The target was the SSB domain of the single-stranded DNA-binding protein of Helicobacter pylori: MFNKVIMVGRLTRNVELKYLPSGSAAATIGLATSRRFKKQDGTLGEEVCFIDARLFGRTAEIANQYLSKGSSVLIEGRLTYESWMDQTGKKNSRHTITADSLQFMD

The starting binder was a nanobody of 118 residues: QVQLQESGGGLVQAGGSLRLSCTTSGFTSILYAMSWFRQAPGEEREFVGRILLSNGSTRYADSVKGRFTISRDNAKNTFYLQMNSLKTEDTAVYYCAAPEKSNPYEYWGQGTQVTVSS

Predicted structure:
């Protein structure tokens, strides 16, 4: 099986850091990436993709120390499906990126 | 490789000031930022502040904001932590650190002791 995501994006908010029961750090970063294209009428369009990424261990701590809203990063990881039951008993889901590596792009 | 060395630690009275230095050497173009951490005995290491090398942007922990300032001397590859209005709670070993831009490996100094007496 193969599942790989590579993305350059900017943080949409400051890093959210927490520590797992194991004592290991976990961080969530919100990312935005965009592409520009020409519409049928000749004007410029823009598509923006928003996705959260999960970082773990030392990478999570480094992200929290050095990144903030608007910072640019390259991440490599895998697409992860998350699901849960909310307070009303309704199933919810989203996709996130679980990052294997991070590079500062600024 | 990259090497970091702290200096300037010592004993100072509460309310006083002290300036720490971190001298960098080696292939420093691969670094993203310079930062200060501190560790008191029996406690976990605490972030103090950092400066980004690309644009000089700084950020500080709430515990030191307004009292500590990070700056750098471009000509000598040295950066500084100016500590004003020192408190006994600031007593710790202070470390400088620098992450690489890619696969952010961090380089660390050996630490310098700061002791704030009442």
């Amino acid at each position: 099986m193969f599942n790989k995501v590579i993305m350059v994006g900017r943080l949409t908010r400051n890093v959210e850091l927490k520590y797992l029961p194991s004592g290991s750090a976990a961080a969530t970063i919100g990312l935005a990436t965009s592409r520009r294209f020409k519409k049928q009428d000749g004007t410029l369009g823009e598509e923006v993709c928003f996705i959260d990424a999960r970082l773990f261990g030392r990478t999570a701590e480094i992200a929290n120390q050095y990144l903030s809203k608007g910072s640019s990063v390259l991440i490599e990881g895998r697409l992860t499906y998350e699901s849960w039951m909310d307070q009303t008993g309704k199933k919810n889901s989203r996709h996130t990126i679980t990052a294997d590596s991070l590079q500062f792009m600024d | 490789q990259v090497q970091l060395q702290e200096s300037g630690g010592g004993l100072v009275q509460a309310g006083g000031s002290l300036r720490l230095s971190c001298t960098t050497s080696g292939f420093t173009s691969i670094l993203y930022a310079m930062s200060w951490f501190r560790q008191a005995p029996g406690e976990e290491r605490e972030f103090v502040g950092r400066i980004l090398l690309s644009n000089g942007s700084t950020r500080y922990a709430d515990s030191v904001k307004g009292r500590f300032t990070i700056s750098r001397d471009n000509a000598k590859n040295t950066f500084y932590l100016q500590m004003n209005s020192l408190k006994t709670e600031d007593t710790a070993v202070y470390y400088c650190a620098a992450p690489e831009k890619s696969n952010p490996y961090e380089y660390w100094g050996q630490g310098t002791q700061v002791t704030v007496s009442s």

Residues are numbered sequentially along each chain, not by an antibody scheme. The site on the target comprised a helix bearing Arg58, Thr59, Ile62, Asn64, Gln65 and Tyr66, a strand from Leu102 to Phe104, and adjoining loop residues. All three of the nanobody's binding loops, the CDRs, met target Tyr66, and CDR3 also paired with the strand through backbone hydrogen bonds. None of these binders was made or assayed, so every structure and outcome is a computed prediction. Each candidate was built from the best design so far, called the reference, and compared with it.

The first candidate changed alanine 97 to isoleucine and glutamate 100 to tyrosine, at CDR3 positions that only grazed target Tyr66 and Phe104, respectively. Its predicted affinity stayed about level with the reference. No reliable bound arrangement emerged to explain this, and neither replacement was kept.

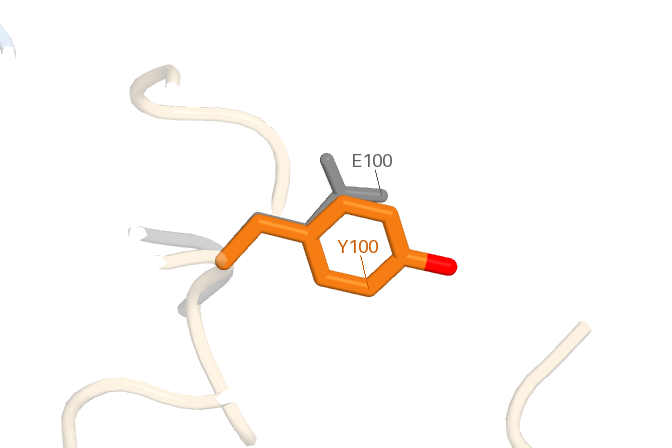
Glutamate 100 to tyrosine, with the old side chain gray and the new orange; target residues, blue in other close-ups, are too distant to appear. Dashes in these pictures mark polar contacts in a single prediction; the discussion ignores those that don't recur across predictions.

The second candidate changed tyrosine 32 to tryptophan in CDR1, with arginine 50 to serine and leucine 52 to methionine in CDR2. Tyr32 had rested against target Tyr66 and Phe104, Arg50 lay against that same tyrosine, and Leu52 brushed it. With these replacements, the binder was predicted to hold the target less firmly. Its placement was uncertain, so the loss could not be traced to any contact.

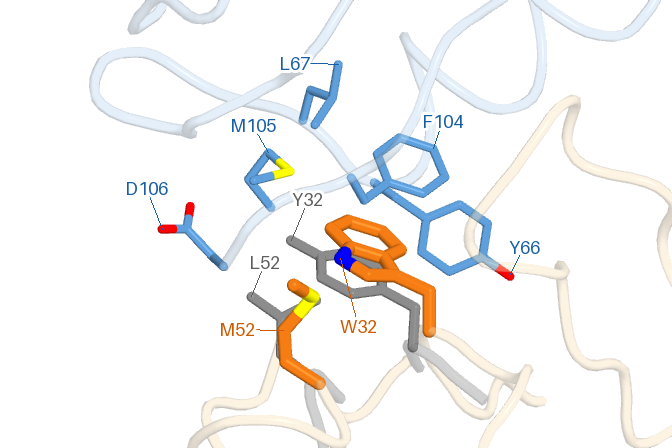
Tyrosine 32 to tryptophan and leucine 52 to methionine, near target Tyr66, Leu67 and Phe104.

Next came serine 35 to methionine in CDR1, arginine 50 to tyrosine in CDR2 and serine 102 to proline in CDR3. Ser35 had hydrogen-bonded to target Tyr66, which Arg50 also touched, and Ser102 lay against target Gln103. Where these replacements were made, computed affinity slipped. Methionine could not have reproduced the serine's hydroxyl bond, but without a dependable model of the complex the cause remained open.

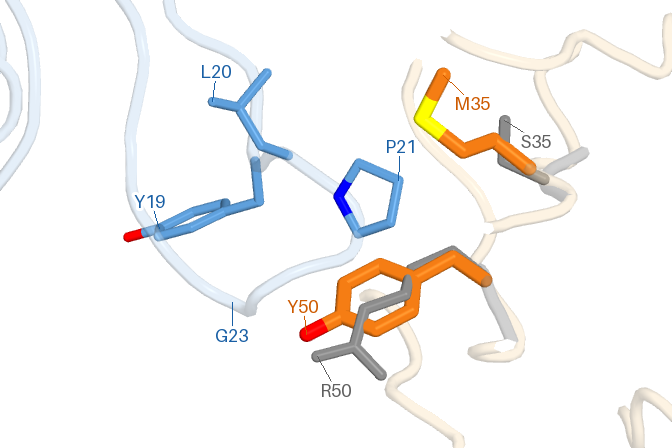
Arginine 50 to tyrosine and serine 35 to methionine, with the old binder laid onto the new pose, near target Tyr19, Leu20, Pro21 and Gly23.

The fourth candidate changed proline 99 to leucine and proline 104 to asparagine, both in CDR3. Pro99 had contacted target Tyr66, while Pro104 sat against target Ile62, Leu102 and Phe104. The pair appeared beneficial to predicted binding, and this candidate became the reference. Leu99 reached target Ile62 and Phe104 as well as Tyr66, and Asn104 hydrogen-bonded to target Thr59 while still touching Ile62. Binder Arg50 gained a bond to the backbone of target Gln65. Fuller coverage of the hydrophobic surface between helix and strand may have helped, although neither replacement was tried alone.

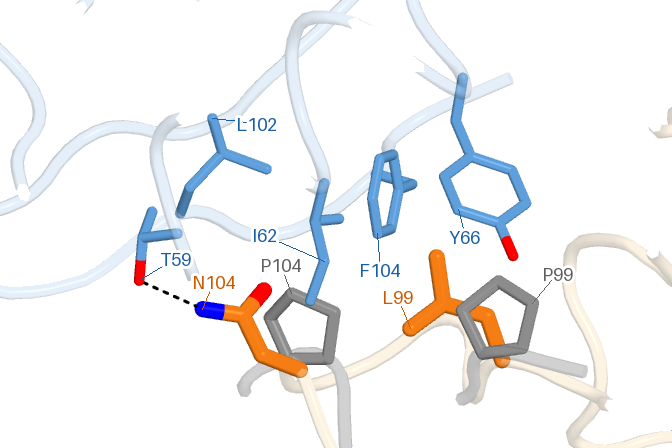
Proline 104 to asparagine and proline 99 to leucine, with target Thr59, Ile62, Tyr66, Leu102 and Phe104.

The fifth candidate changed alanine 33 to glycine in CDR1, with leucine 99 to valine and tyrosine 105 to lysine in CDR3. Ala33 had pressed on target Tyr66, Leu99 spanned the hydrophobic surface, and Tyr105 had no lasting contact. Binding was expected to be far stronger than the reference's, and all three replacements were carried forward. Gly33 scarcely met target Tyr66, Val99 retained target Tyr66 and Phe104, and Lys105 found no steady partner. Binder Tyr32 and Leu52 now packed against target Tyr66, while binder Ser35 gave up that packing and gained a hydrogen bond to target Gln65. Smaller residues perhaps let the loops settle around the tyrosine, but the credit could not be divided.

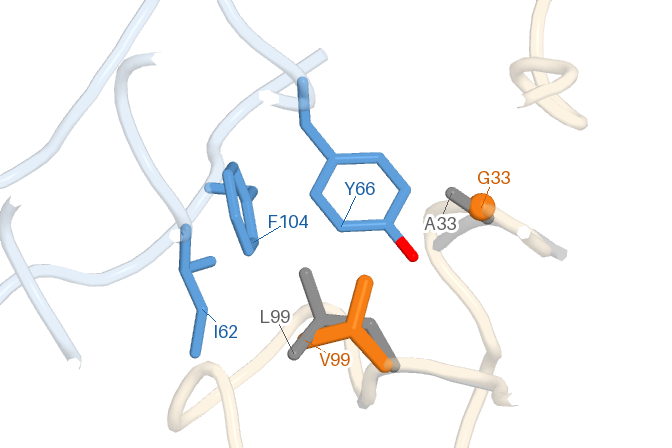
Leucine 99 to valine and alanine 33 to glycine, with target Ile62, Tyr66 and Phe104.

The sixth candidate changed asparagine 104 to valine and returned lysine 105 to tyrosine. In the current reference, Asn104 bonded to the backbone of target Leu102 and touched target Phe104, while Lys105 had no stable contact. Predicted affinity remained about level, and the reference stood. Val104 lay against target Thr59, Ile62, Leu102 and Phe104, and Tyr105 stayed unengaged. The added packing may have been offset by the missing hydrogen bond and by contacts that binder Ser35 and Phe37 lost with target Gln65.

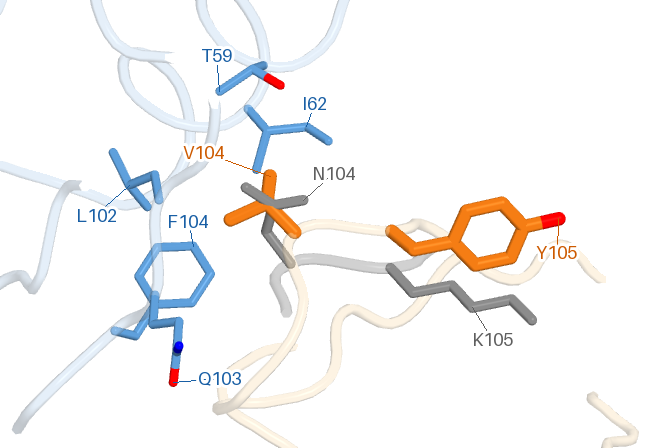
Asparagine 104 to valine and lysine 105 to tyrosine, with target Thr59, Ile62, Leu102 and Phe104.

The seventh candidate changed serine 102 to arginine and asparagine 104 to threonine. Ser102 by now only skimmed target Gln103, and Asn104 engaged target Leu102 and Phe104. With this pair, the modelled binder held the target more firmly and became the reference. Arg102 made only glancing contact, whereas Thr104 fitted against target Ile62, Leu102 and Phe104. Threonine's methyl group plausibly suited this nonpolar patch, though its contribution was not isolated. The gain came even as binder Lys101 lost packing against target Phe104 and Met105 and a bond to the backbone of target Asp106.

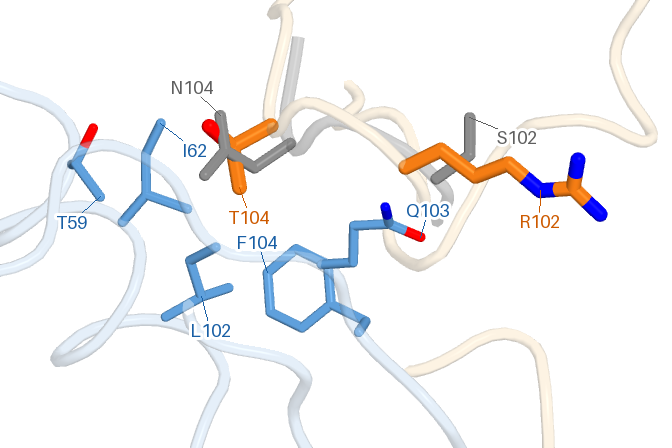
Asparagine 104 to threonine and serine 102 to arginine, with target Ile62, Leu102, Gln103 and Phe104.

The eighth candidate changed leucine 52 to tryptophan, threonine 104 to valine and glutamate 106 to glutamine. Leu52 had touched target Tyr66, Thr104 covered the nonpolar patch, and Glu106 in CDR3 formed a salt bridge with target Arg58. Where these replacements were made, predicted affinity was preserved, and none was adopted. Trp52 added a hydrogen bond to the backbone of target Tyr66, and Val104 also reached target Thr59. These gains may have balanced the loss of the salt bridge and of packing between the binder's framework residues Phe37 and Phe47 and target Gln65.

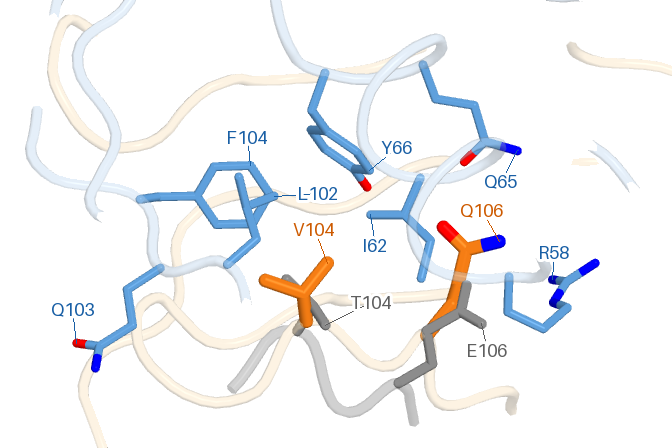
Threonine 104 to valine and glutamate 106 to glutamine, with target Arg58, Ile62, Leu102 and Phe104.

The ninth candidate returned arginine 102 to serine and changed threonine 104 to valine. Arg102 had brushed target Leu102 and Gln103, and Thr104 occupied the nonpolar patch. The pair appeared inconsequential for computed binding and was not kept. Ser102 hydrogen-bonded to target Gln103, while Val104 touched target Ile62 and Leu102 but missed Phe104, suggesting an even trade.

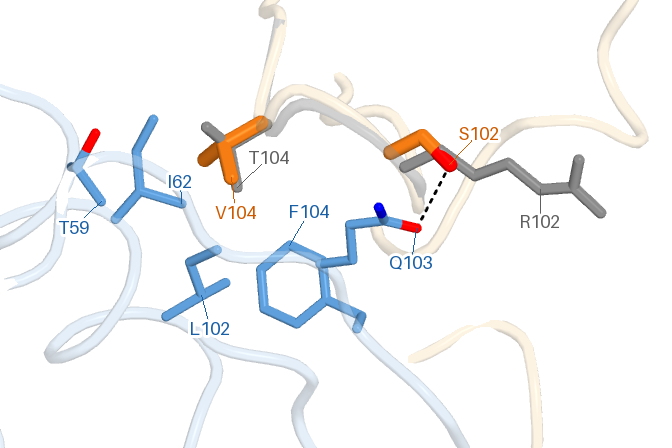
Threonine 104 to valine and arginine 102 to serine, with target Ile62, Leu102, Gln103 and Phe104.

The tenth candidate changed lysine 101 to serine and glutamate 106 to tryptophan in CDR3. Lys101 had paired backbone to backbone with target Phe104, and Glu106 touched target Ile62 and bridged to target Arg58. Binding was expected to be weaker than the reference's. Ser101 kept the backbone bond, and Trp106 spread over target Arg58, Ile62, Gln65 and Tyr66. However, target Arg58 lost its acidic partner and lay near binder Arg45. Because glutamine had been tolerated at binder position 106, the missing salt bridge seemed an incomplete explanation; tryptophan's bulk, charge repulsion or the loss of lysine may have contributed.

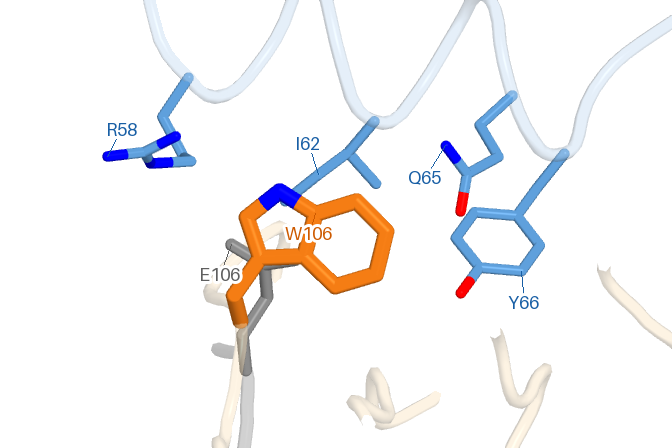
Glutamate 106 to tryptophan, with target Arg58, Ile62, Gln65 and Tyr66.

The eleventh candidate changed methionine 34 to isoleucine in CDR1 and lysine 101 to arginine. Met34 had hardly reached target Tyr66, and Lys101 paired with the target strand. Predicted affinity stayed close to that of the reference, which was retained. Ile34 remained marginal. Arg101 kept the pairing, lay against target Phe104 and bonded to the backbone of target Asp106, but binder Arg45 again approached target Arg58, possibly cancelling any benefit.

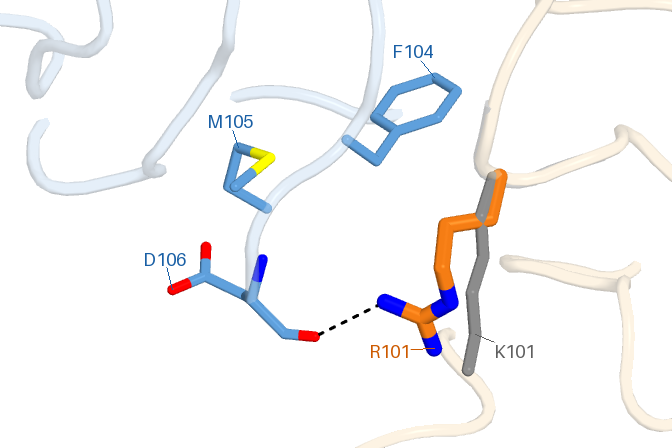
Lysine 101 to arginine, with target Phe104, Met105 and Asp106.

The twelfth candidate changed serine 35 to valine, arginine 59 to lysine and lysine 101 to valine. Ser35 had hydrogen-bonded to target Tyr66, Arg59 in CDR2 to the backbone of target Asn64, Gln65 and Leu67, and Lys101 to the target strand. With these replacements, the binder was predicted to hold the target far less firmly. Val101 preserved the strand pairing, but Val35 offered target Tyr66 only packing, and Lys59 bonded only to target Asn64. Binder Leu52, Val99 and Thr104 also lost some packing. The missing hydrogen bonds were a likely cause, since valine has no hydroxyl and lysine cannot span backbone carbonyls as broadly as arginine.

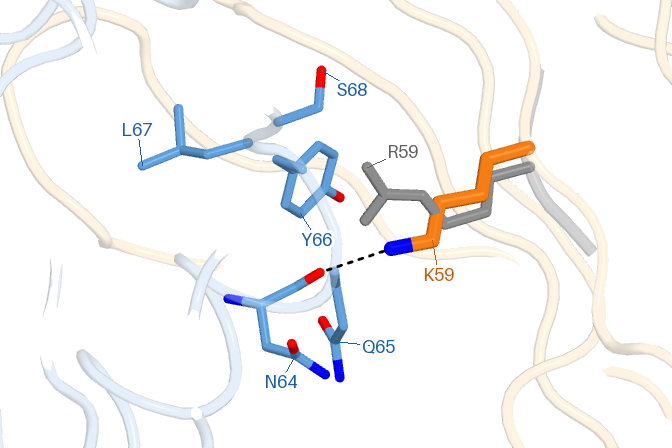
Arginine 59 to lysine, with target Asn64 through Ser68.

The thirteenth candidate changed arginine 50 to phenylalanine and arginine 102 to glutamine. Arg50 had lain along target Gln65 and Tyr66, bonding to the former's backbone, while Arg102 grazed the strand. Where this pair was introduced, computed affinity fell sharply. Gln102 touched target Gln103, and Phe50 retained only target Tyr66. Binder Leu52 lost its packing on that tyrosine, and binder Arg59 its bonds to target Asn64 and Leu67. As binder position 102 had tolerated serine, removal of Arg50 was the likelier cause, perhaps by unsettling CDR2.

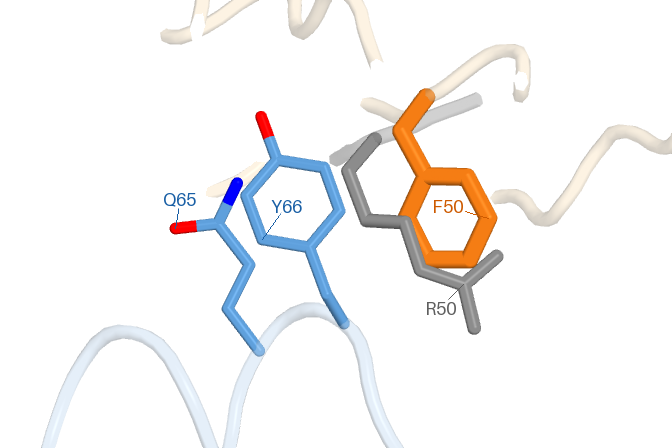
Arginine 50 to phenylalanine, with target Gln65 and Tyr66.

The fourteenth candidate changed valine 99 to leucine, arginine 102 to lysine and threonine 104 to valine. Val99 had contacted target Ile62, Tyr66 and Phe104, Arg102 skimmed the strand, and Thr104 covered the nonpolar patch. These replacements appeared to matter little to predicted binding and were set aside. Leu99 kept the same partners, Lys102 met target Gln103, and Val104 added target Thr59. Binder Lys101 regained its earlier contacts, while Leu52 lost target Tyr66. The hydrophobic surface was perhaps already adequately covered.

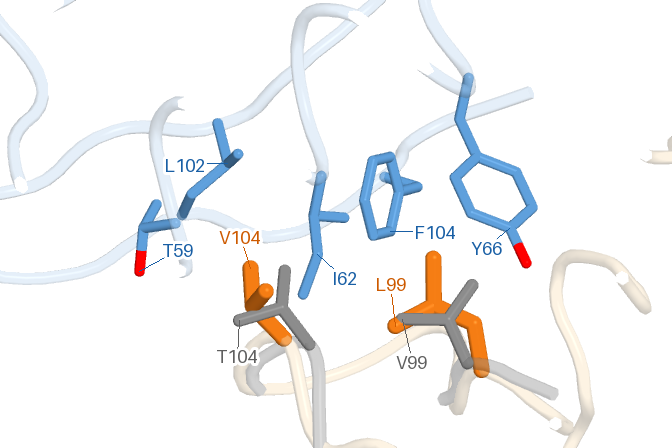
Threonine 104 to valine and valine 99 to leucine, with target Thr59, Ile62, Tyr66, Leu102 and Phe104.

The fifteenth candidate changed alanine 97 to methionine and valine 99 to leucine. Ala97 had just grazed target Tyr66, and Val99 sat against target Ile62, Tyr66 and Phe104. Binding was expected to be on par with the reference's, so neither replacement was kept. Met97 only brushed the target helix, and Leu99 reproduced valine's contacts, suggesting that the extra bulk found little new surface to cover.

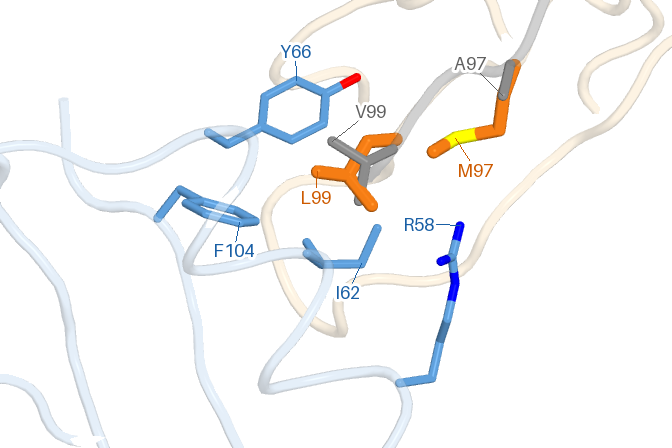
Valine 99 to leucine and alanine 97 to methionine, with target Arg58, Ile62, Tyr66 and Phe104.

The best design overall was the seventh candidate, which differed from the start by Gly33, Val99, Arg102, Thr104 and Lys105. Its interface was modelled with confidence, and its predicted binding was far stronger than the starting nanobody's. Its sequence was: QVQLQESGGGLVQAGGSLRLSCTTSGFTSILYGMSWFRQAPGEEREFVGRILLSNGSTRYADSVKGRFTISRDNAKNTFYLQMNSLKTEDTAVYYCAAVEKRNTKEYWGQGTQVTVSS

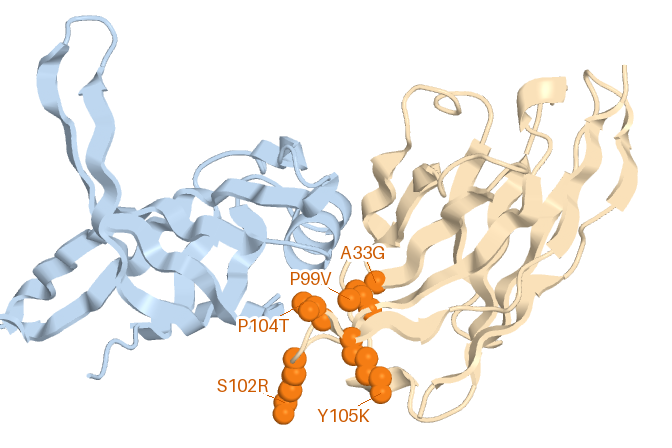
The whole final complex, with the target pale blue, the binder pale orange and side chains that differ from the start as orange spheres.

The predictions favored a binder that surrounded target Tyr66, with Tyr32 and Leu52 against the ring, a hydroxyl at position 35 to bond with it, and possibly a very small residue at 33. They favored arginines at binder positions 50 and 59 to grip the target backbone at the end of the helix, while framework Phe37 and Phe47 rested on target Gln65. In CDR3, valine or leucine at 99 and threonine or valine at 104 suited the hydrophobic surface around target Ile62 and Phe104. Binder position 101 paired with the strand through its backbone whichever side chain was tried, and 102 accepted several polar residues. Glutamate at binder position 106 complemented target Arg58, although glutamine was tolerated alongside other replacements. With the caution that all were tried in combination, the predictions argued against replacing either CDR2 arginine, placing a nonpolar side chain at 35, or putting a bulky aromatic at 106.